# Shaping a minibinder's interface with Msr2723

The starting design is a helical minibinder of 94 residues that rests against the Msr2723 protein from Hyphomicrobiales.

Target sequence: MDRGPKKVAEPRPAPWRKRRNPMKQFHCGSLVPGCEWHTRADEEAEVMRRAVEHMRETHGETTIRETMIEAIRSRIEKVRDAA

Starting binder sequence: PSVLEKIRKYLDFMADFMSEESEKAAKAFLEKIDKASAEEAIEIYEEIKKEHGKTGPLLTGIVNILKEALENGEEVPEEALKEIKEKLKKMIES

This is the structural model for those sequences.
Amino acid sequence: MDRGPKKVAEPRPAPWRKRRNPMKQFHCGSLVPGCEWHTRADEEAEVMRRAVEHMRETHGETTIRETMIEAIRSRIEKVRDAA
Amino acid sequence: PSVLEKIRKYLDFMADFMSEESEKAAKAFLEKIDKASAEEAIEIYEEIKKEHGKTGPLLTGIVNILKEALENGEEVPEEALKEIKEKLKKMIES
């Protein structure tokens, strides 16, 4: 039960883990004043999916129009690594 | 930016994507805020939120701008409330 494989100090870095692009983020407050919700993901598409779900679940927007999609998309930003 | 500038910018931004759900809450709000102060408008919004549940991003953002102004000790000029009423009416009547 406690032999060999138990010792996993930390996973080795995967060779495919290289980042080509910065992560993407969306702050709902840039769209809806006072909303503090935000998200980060590797791909813009995932940020969009999460933002749309947030609009449904938090703000009650069950019909998401193309104008709303574009408004969210235009506010998705690259995350810059300062250090 | 001033409270009036924030309100105007947000209303112009939101004019292009009013939903049926947002419209219903906005109609209820508009009917009740005719002569309301900023403080009264916030109270009216809270009543509507209880009745409707979720009220959409339009009203949420408008009311959050008003709340922030009042929390910061800023005056909300009558022009801001007038702009809210005129723009909501226009969005609903389209």

All structures and binding effects here are model predictions, so experiments might show something different.

Binder residues Y10, P57, T60, N64 and I65 gather around the target's V32–P33–G34 loop. Binder S19, E21, S22, K54 and G56 form hydrogen bonds along a polar stretch of the target, from E57 to T62. Binder F13 lies against target L31, A71 and R75, while binder F17 covers target T67 and M68.

Each design mutates the running best, which at first is this starting binder. Mutations always refer to the binder.

## The polar stretch and the neighboring helix

Problem 1. Binder S19 hydrogen-bonds to target E61. Binder K54 bonds to the backbone of target E57 and touches G60, and binder P57 contacts target V32, M55 and E61. What does S19L+K54N+P57D do?

Solution. Computed binding goes down sharply, and the binder can no longer be placed reliably. Leucine cannot make serine's side-chain hydrogen bond, and aspartate may repel target E61, but the effects of the three mutations cannot be separated.

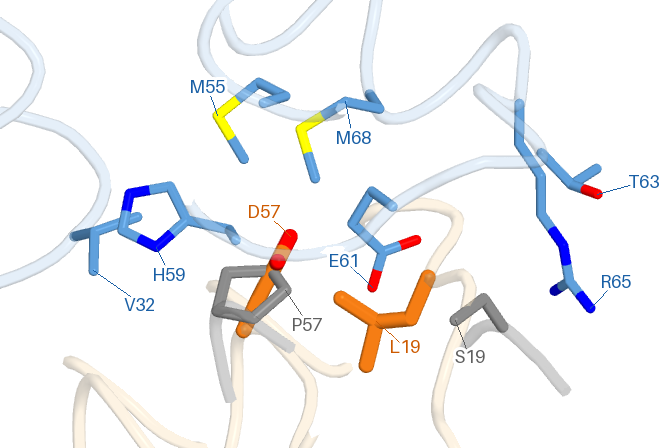
P57D and S19L are overlaid on the earlier pose near target V32, M55 and E61, with old side chains in gray, new ones in orange and target residues in blue. These views use one predicted model apiece and draw its polar contacts as dashes; the description keeps to bonds found in a majority of the models.

Problem 2. The ring of binder F17, in a loop, lies against target T67 and M68. How does F17M fare?

Solution. It is predicted to strengthen binding and joins the running best. Methionine touches the same target residues, so the contacts alone do not explain the gain. Its flexible hydrophobic chain may follow the helix surface more easily than a rigid ring.

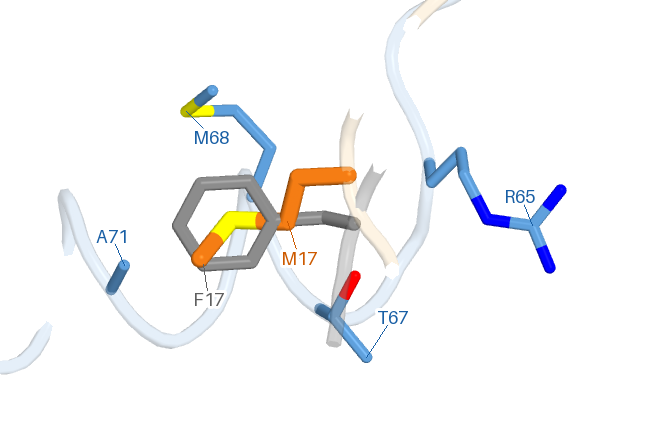
F17M is shown beside target R65, T67, M68 and A71.

## Between the V32–G34 loop and the polar stretch

Problem 3. Binder M14 grazes target M68, and binder E21 rests against target T62. Binder N64 touches target P33 and G34, hydrogen-bonding to the P33 backbone. What follows from M14V+E21N+N64E?

Solution. The predicted effect is strongly negative, with no dependable binding arrangement. One possible cause is that glutamate, unlike asparagine, cannot donate a hydrogen bond to a backbone carbonyl. The other mutations may also contribute.

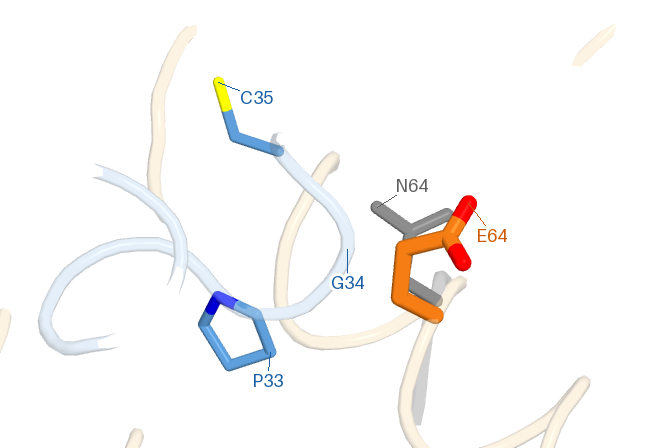
N64E is shown with target P33, G34 and C35.

Problem 4. Binder G56 shares a backbone hydrogen bond with target H59, binder G61 lightly brushes target V32 and P33, and binder N64 bonds to target P33. What happens with G56H+G61L+N64R?

Solution. The combination is predicted to be highly deleterious, and its placement is uncertain. All three side chains grow, two of them from glycine, so crowding is plausible, though this design cannot show where.

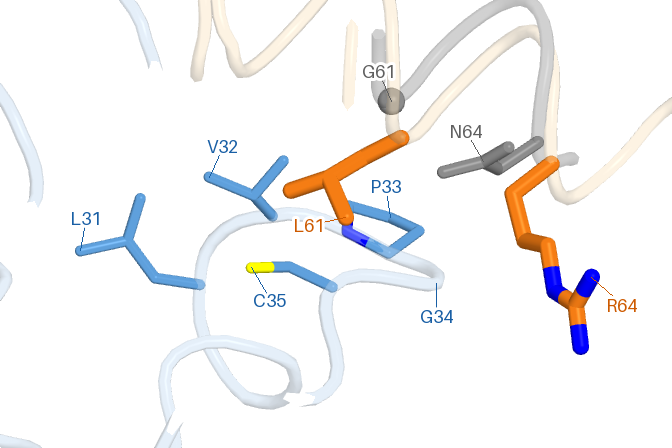
N64R and G61L are overlaid on the earlier pose beside target L31 through C35.

Problem 5. The small hydroxyl side chain of binder S19 hydrogen-bonds to target E61. What is the effect of S19R?

Solution. Computed binding falls steeply, and no trustworthy complex emerges. Although arginine is opposite in charge to glutamate, it is probably too long for a site where serine already reaches its partner.

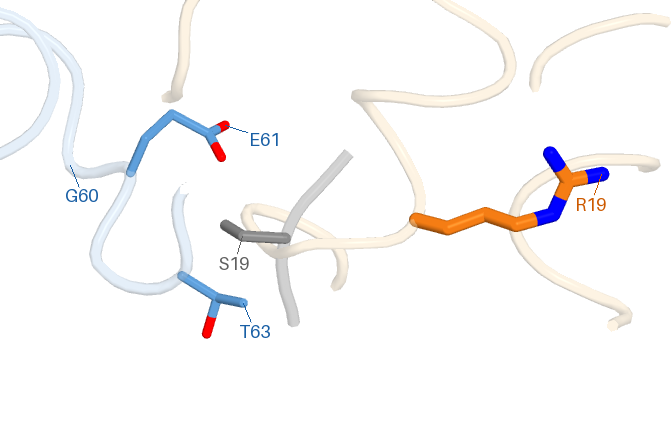
S19R is overlaid on the earlier pose near target G60, E61 and T63.

Problem 6. Binder G56, in the loop before helix 4, pairs its backbone with that of target H59. How does G56P compare?

Solution. It is predicted to weaken binding. Proline keeps only a faint contact with target H59, while binder T55 gains hydrogen bonds to target T58 and H59. Proline has no backbone NH and restricts the loop's shape, and the new bonds apparently do not make up for the lost one.

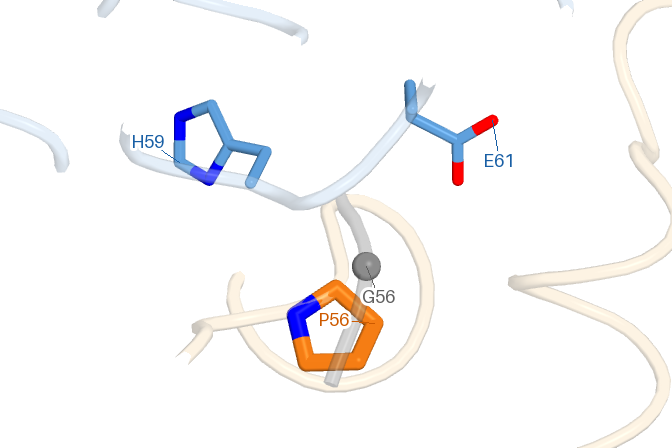
G56P is shown next to target H59 and E61.

Problem 7. From helix 4, binder N64 contacts target P33 and G34 and bonds to the P33 backbone. What does N64L do?

Solution. A large drop in computed binding follows, and the binding geometry becomes unclear. Leucine is close to asparagine in size but has no polar group, which suggests that this edge of the target loop needs a hydrogen-bond partner.

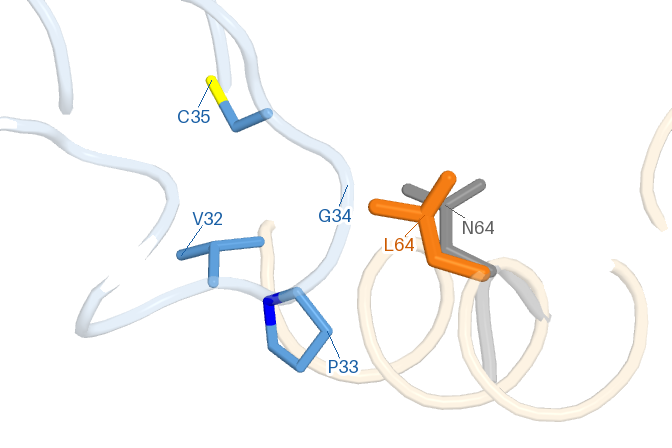
N64L is overlaid on the earlier pose by target V32, P33, G34 and C35.

Problem 8. Binder M14, on helix 1, only just reaches target M68. What comes of M14F?

Solution. This mutation is predicted to weaken binding greatly. The ring contacts both L31 and M68 on the target, so added contact is no guide here. A rigid aromatic group may disturb how helix 1 sits.

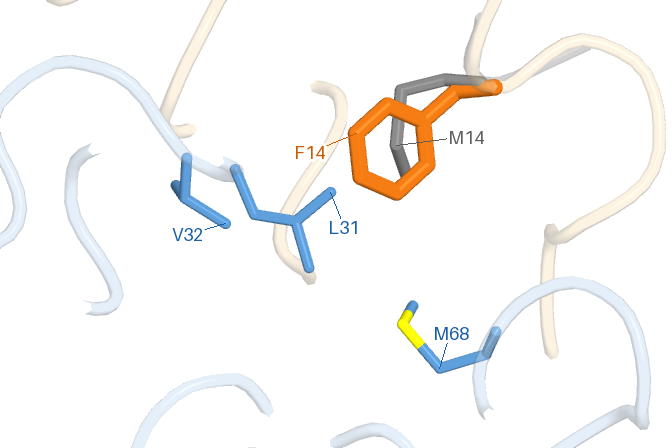
M14F is shown among target L31, V32 and M68.

Problem 9. Binder T60, on helix 4, leans against target V32. How does T60A fare?

Solution. The predicted effect is negative and large. Alanine loses target V32 and merely skims P33, although binder P57 gains contact with target H59. Threonine's branched side chain probably supplies packing that a lone methyl group cannot.

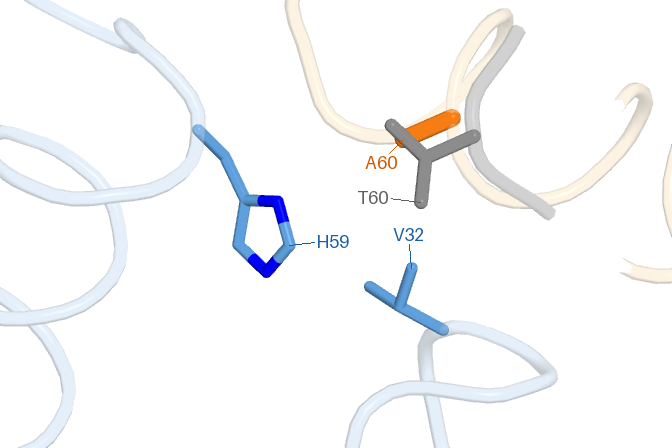
T60A is shown with target V32 and H59.

Problem 10. Binder G61, also on helix 4, makes minimal contact with target V32 and P33. What does G61L do alone?

Solution. Computed binding goes far down, leaving no credible docked structure. Glycine probably gives the target loop room to approach the helix. This mutation could be enough to explain design 4, although that does not clear its companions there.

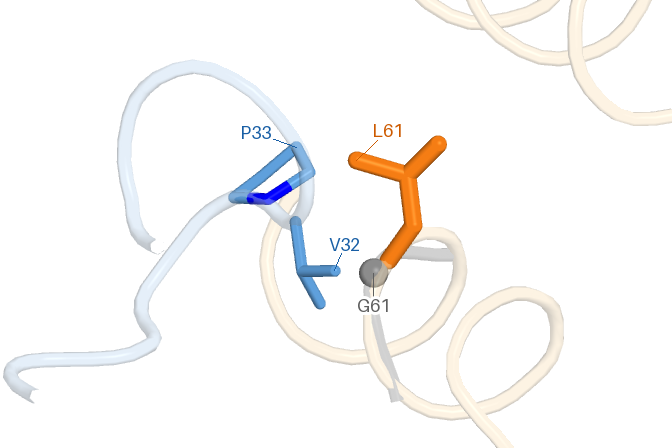
G61L is overlaid on the earlier pose against target V32 and P33.

## The L31 and R75 patch

Problem 11. Binder F13 contacts target L31, A71 and R75, and binder E21 touches target T62. Binder M91, on helix 5, has no lasting contact with the target. What is the result of F13E+E21D+M91I?

Solution. Computed binding goes up, and all three mutations enter the running best. Binder E13 forms a salt bridge with target R75, binder D21 hydrogen-bonds to target T62, and binder I91 stays out of the interface. The new polar contacts are plausible causes, but no single mutation can take the credit.

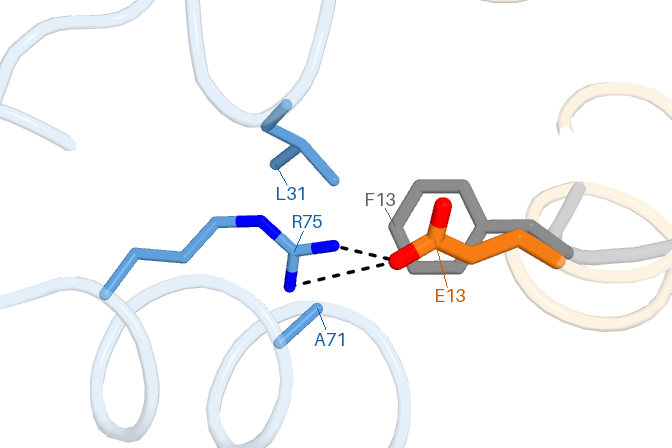
F13E is shown facing target L31, A71 and R75.

Problem 12. Binder E13, on helix 1, now pairs its charge with target R75. What happens with E13W?

Solution. It is predicted to be strongly deleterious. Tryptophan lies against target L31 and R75, and binder D21 gains a bond to the target T62 backbone, but the salt bridge is gone. The site appears to prefer a polar partner for arginine over a large ring.

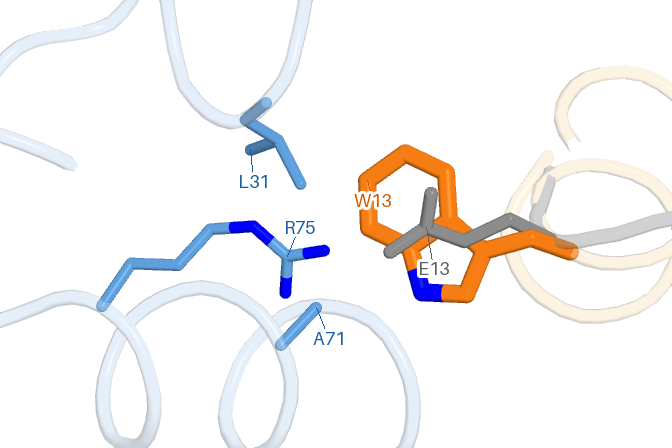
E13W is shown beside target L31, A71 and R75.

## Around target E61, L31 and P33

Problem 13. In the running best, binder P57 begins helix 4 and touches target V32 and E61. What does P57Y do?

Solution. Computed binding goes down substantially. Tyrosine reaches target V32, H59, E61 and M68, and its backbone bonds to E61. Binder M14 also gains target L31, but binder Y10 and T60 both lose target V32. The ring may wedge the surfaces apart, at the cost of the same T60 contact lost in design 9.

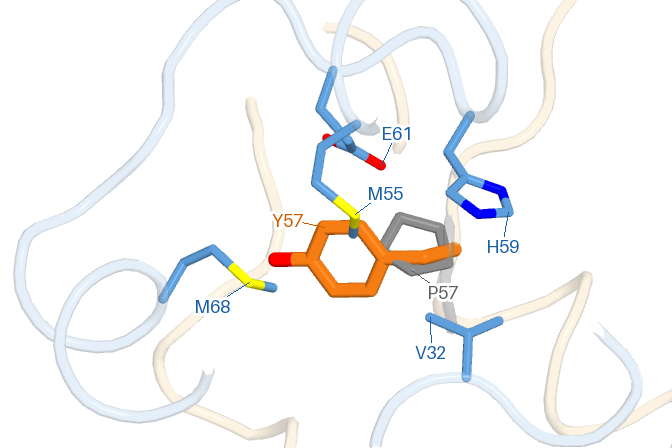
P57Y is shown among target V32, M55, H59, E61 and M68.

Problem 14. Binder E13 makes a salt bridge with target R75. How does E13Q compare?

Solution. The mutation is predicted to be neutral, so E13 stays. Glutamine hydrogen-bonds to target R75 and to the target L31 backbone. A polar side chain of this length seems sufficient, even without a charge.

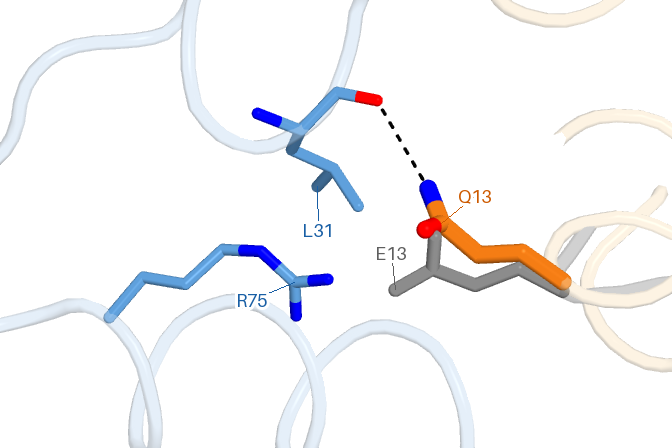
E13Q is shown with target L31 and R75.

Problem 15. Binder S19 hydrogen-bonds to target E61 through both its backbone and its side chain. What follows from S19H?

Solution. The predicted effect is negative. Histidine touches target E61 and keeps a side-chain bond to it, but the backbone bond disappears. As with arginine, extra bulk probably keeps the binder loop from settling close.

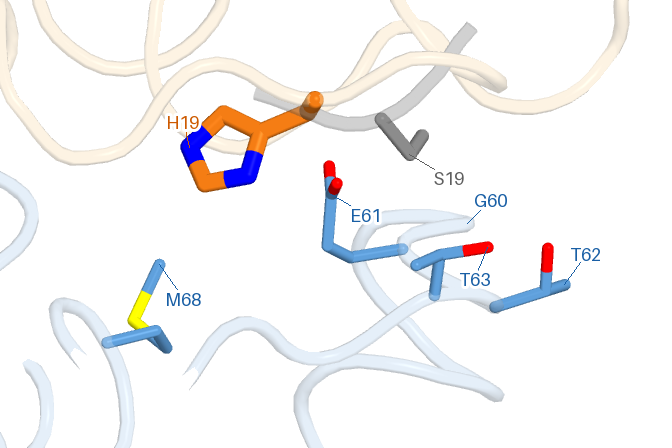
S19H is shown near target G60, E61, T62 and T63.

Problem 16. Binder Y10, on helix 1, lies across target V32 and P33. What is the effect of Y10K?

Solution. Computed binding is about the same, and the running best keeps Y10. Lysine retains target P33 and bonds to the target L31 backbone, while binder M14 gains target L31 and binder K54 gains target H59. These gains may be offset by the loss of the ring and by repulsion from the nearby target R75.

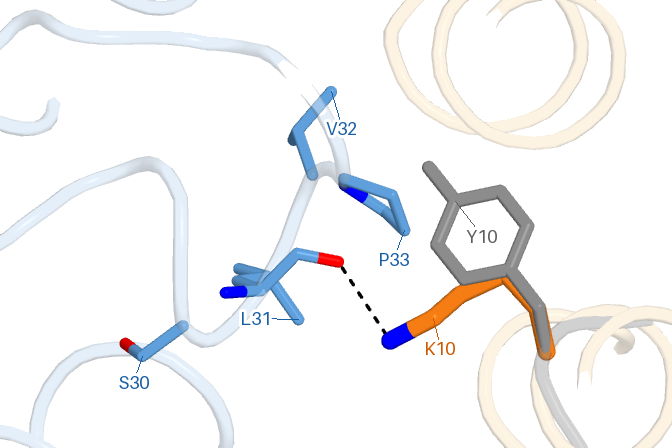
Y10K is shown alongside target S30, L31, V32 and P33.

Problem 17. Binder N64 touches target P33 and G34 and bonds to the P33 backbone. How does N64S fare?

Solution. Predicted binding hardly changes, so N64 remains. Serine still touches target P33 and bonds to the backbone of G34 instead. Set beside the leucine, glutamate and arginine designs, this suggests that a compact, uncharged hydrogen-bonding side chain suits the site.

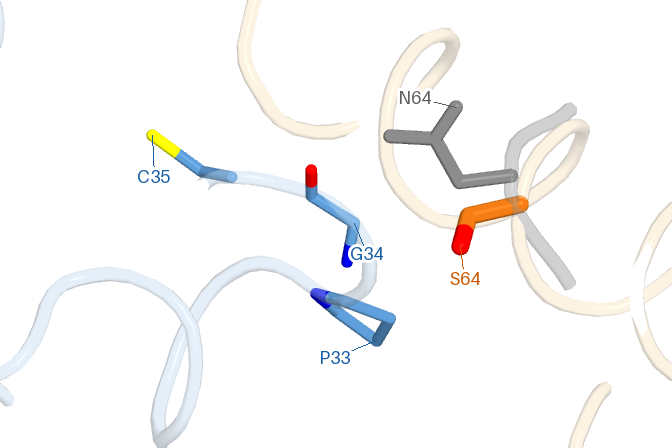
N64S is shown by target P33, G34 and C35.

Problem 18. The ring of binder P57 sits against target V32 and E61. What does P57V do?

Solution. It is predicted to be beneficial and is carried into the running best. Like tyrosine, valine contacts target V32, H59, E61 and M68, with a backbone bond to E61. Binder M14 gains target L31, binder S19 bonds to the target G60 backbone, and binder K54 forms a salt bridge with target E57.

Binder Y10 loses target V32, but this time binder T60 keeps it. Replacing proline frees a backbone NH, and valine is probably small enough to offer it without dislodging helix 4.

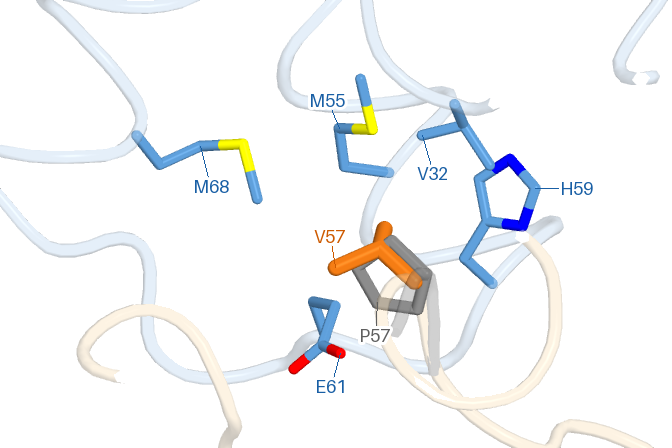
P57V is shown amid target V32, M55, H59, E61 and M68.

Problem 19. With V57 in the binder, Y10 touches only P33 on the target. What does Y10K do in this setting?

Solution. Computed binding goes up, making this the running best. Lysine again touches target P33, bonds to the L31 backbone and lies near the like charge of R75. Binder M14 gains target V32, binder D16 bonds to target T67, and binder S19 trades its bond to the target G60 backbone for one to the T63 backbone.

The same mutation is predicted to be neutral in design 16. Here tyrosine has already lost target V32, so replacing it may cost less. The value of a mutation can depend on its neighbors.

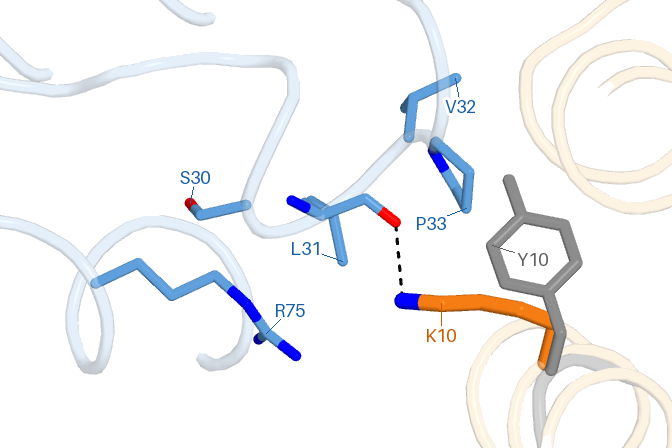
Y10K is shown with target L31, V32, P33 and R75.

## The whole interface

Design 19 is the overall best. It carries Y10K+F13E+F17M+E21D+P57V+M91I, its computed binding is far above that of the start, and its interface is modelled with confidence.

Final binder sequence: PSVLEKIRKKLDEMADMMSEDSEKAAKAFLEKIDKASAEEAIEIYEEIKKEHGKTGVLLTGIVNILKEALENGEEVPEEALKEIKEKLKKIIES

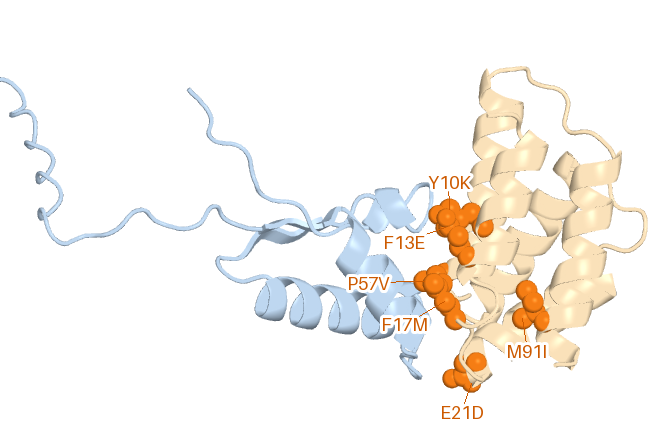
The final complex shows the target in pale blue and the binder in pale orange, with side chains that differ from the start as orange spheres.

Around the target's L31–G34 segment, the predictions favor close packing edged with hydrogen bonds to the target backbone. Binder M14, V57 and T60 surround target V32 with modestly sized side chains, binder I65 meets target P33, and binder G61 appears to leave the necessary room. Binder position 64 suits asparagine or serine, and lysine is favored at position 10 once V57 is present.

Along the target's polar stretch, the predictions favor small binder residues that let the backbone approach: serine at 19 beside target E61, and glycine at 56 beside target H59. Against the target's T67–R75 helix, they favor a flexible methionine at binder position 17, and glutamate or glutamine at 13 to meet target R75.

In the binder, the predictions argue against large rings at 13, 14 and 57, added bulk at 19 and 61, proline at 56, alanine at 60 and leucine at 64. Overall, they favor side chains that fit the available space and keep the target's polar groups paired, even where a larger one would touch more of the surface.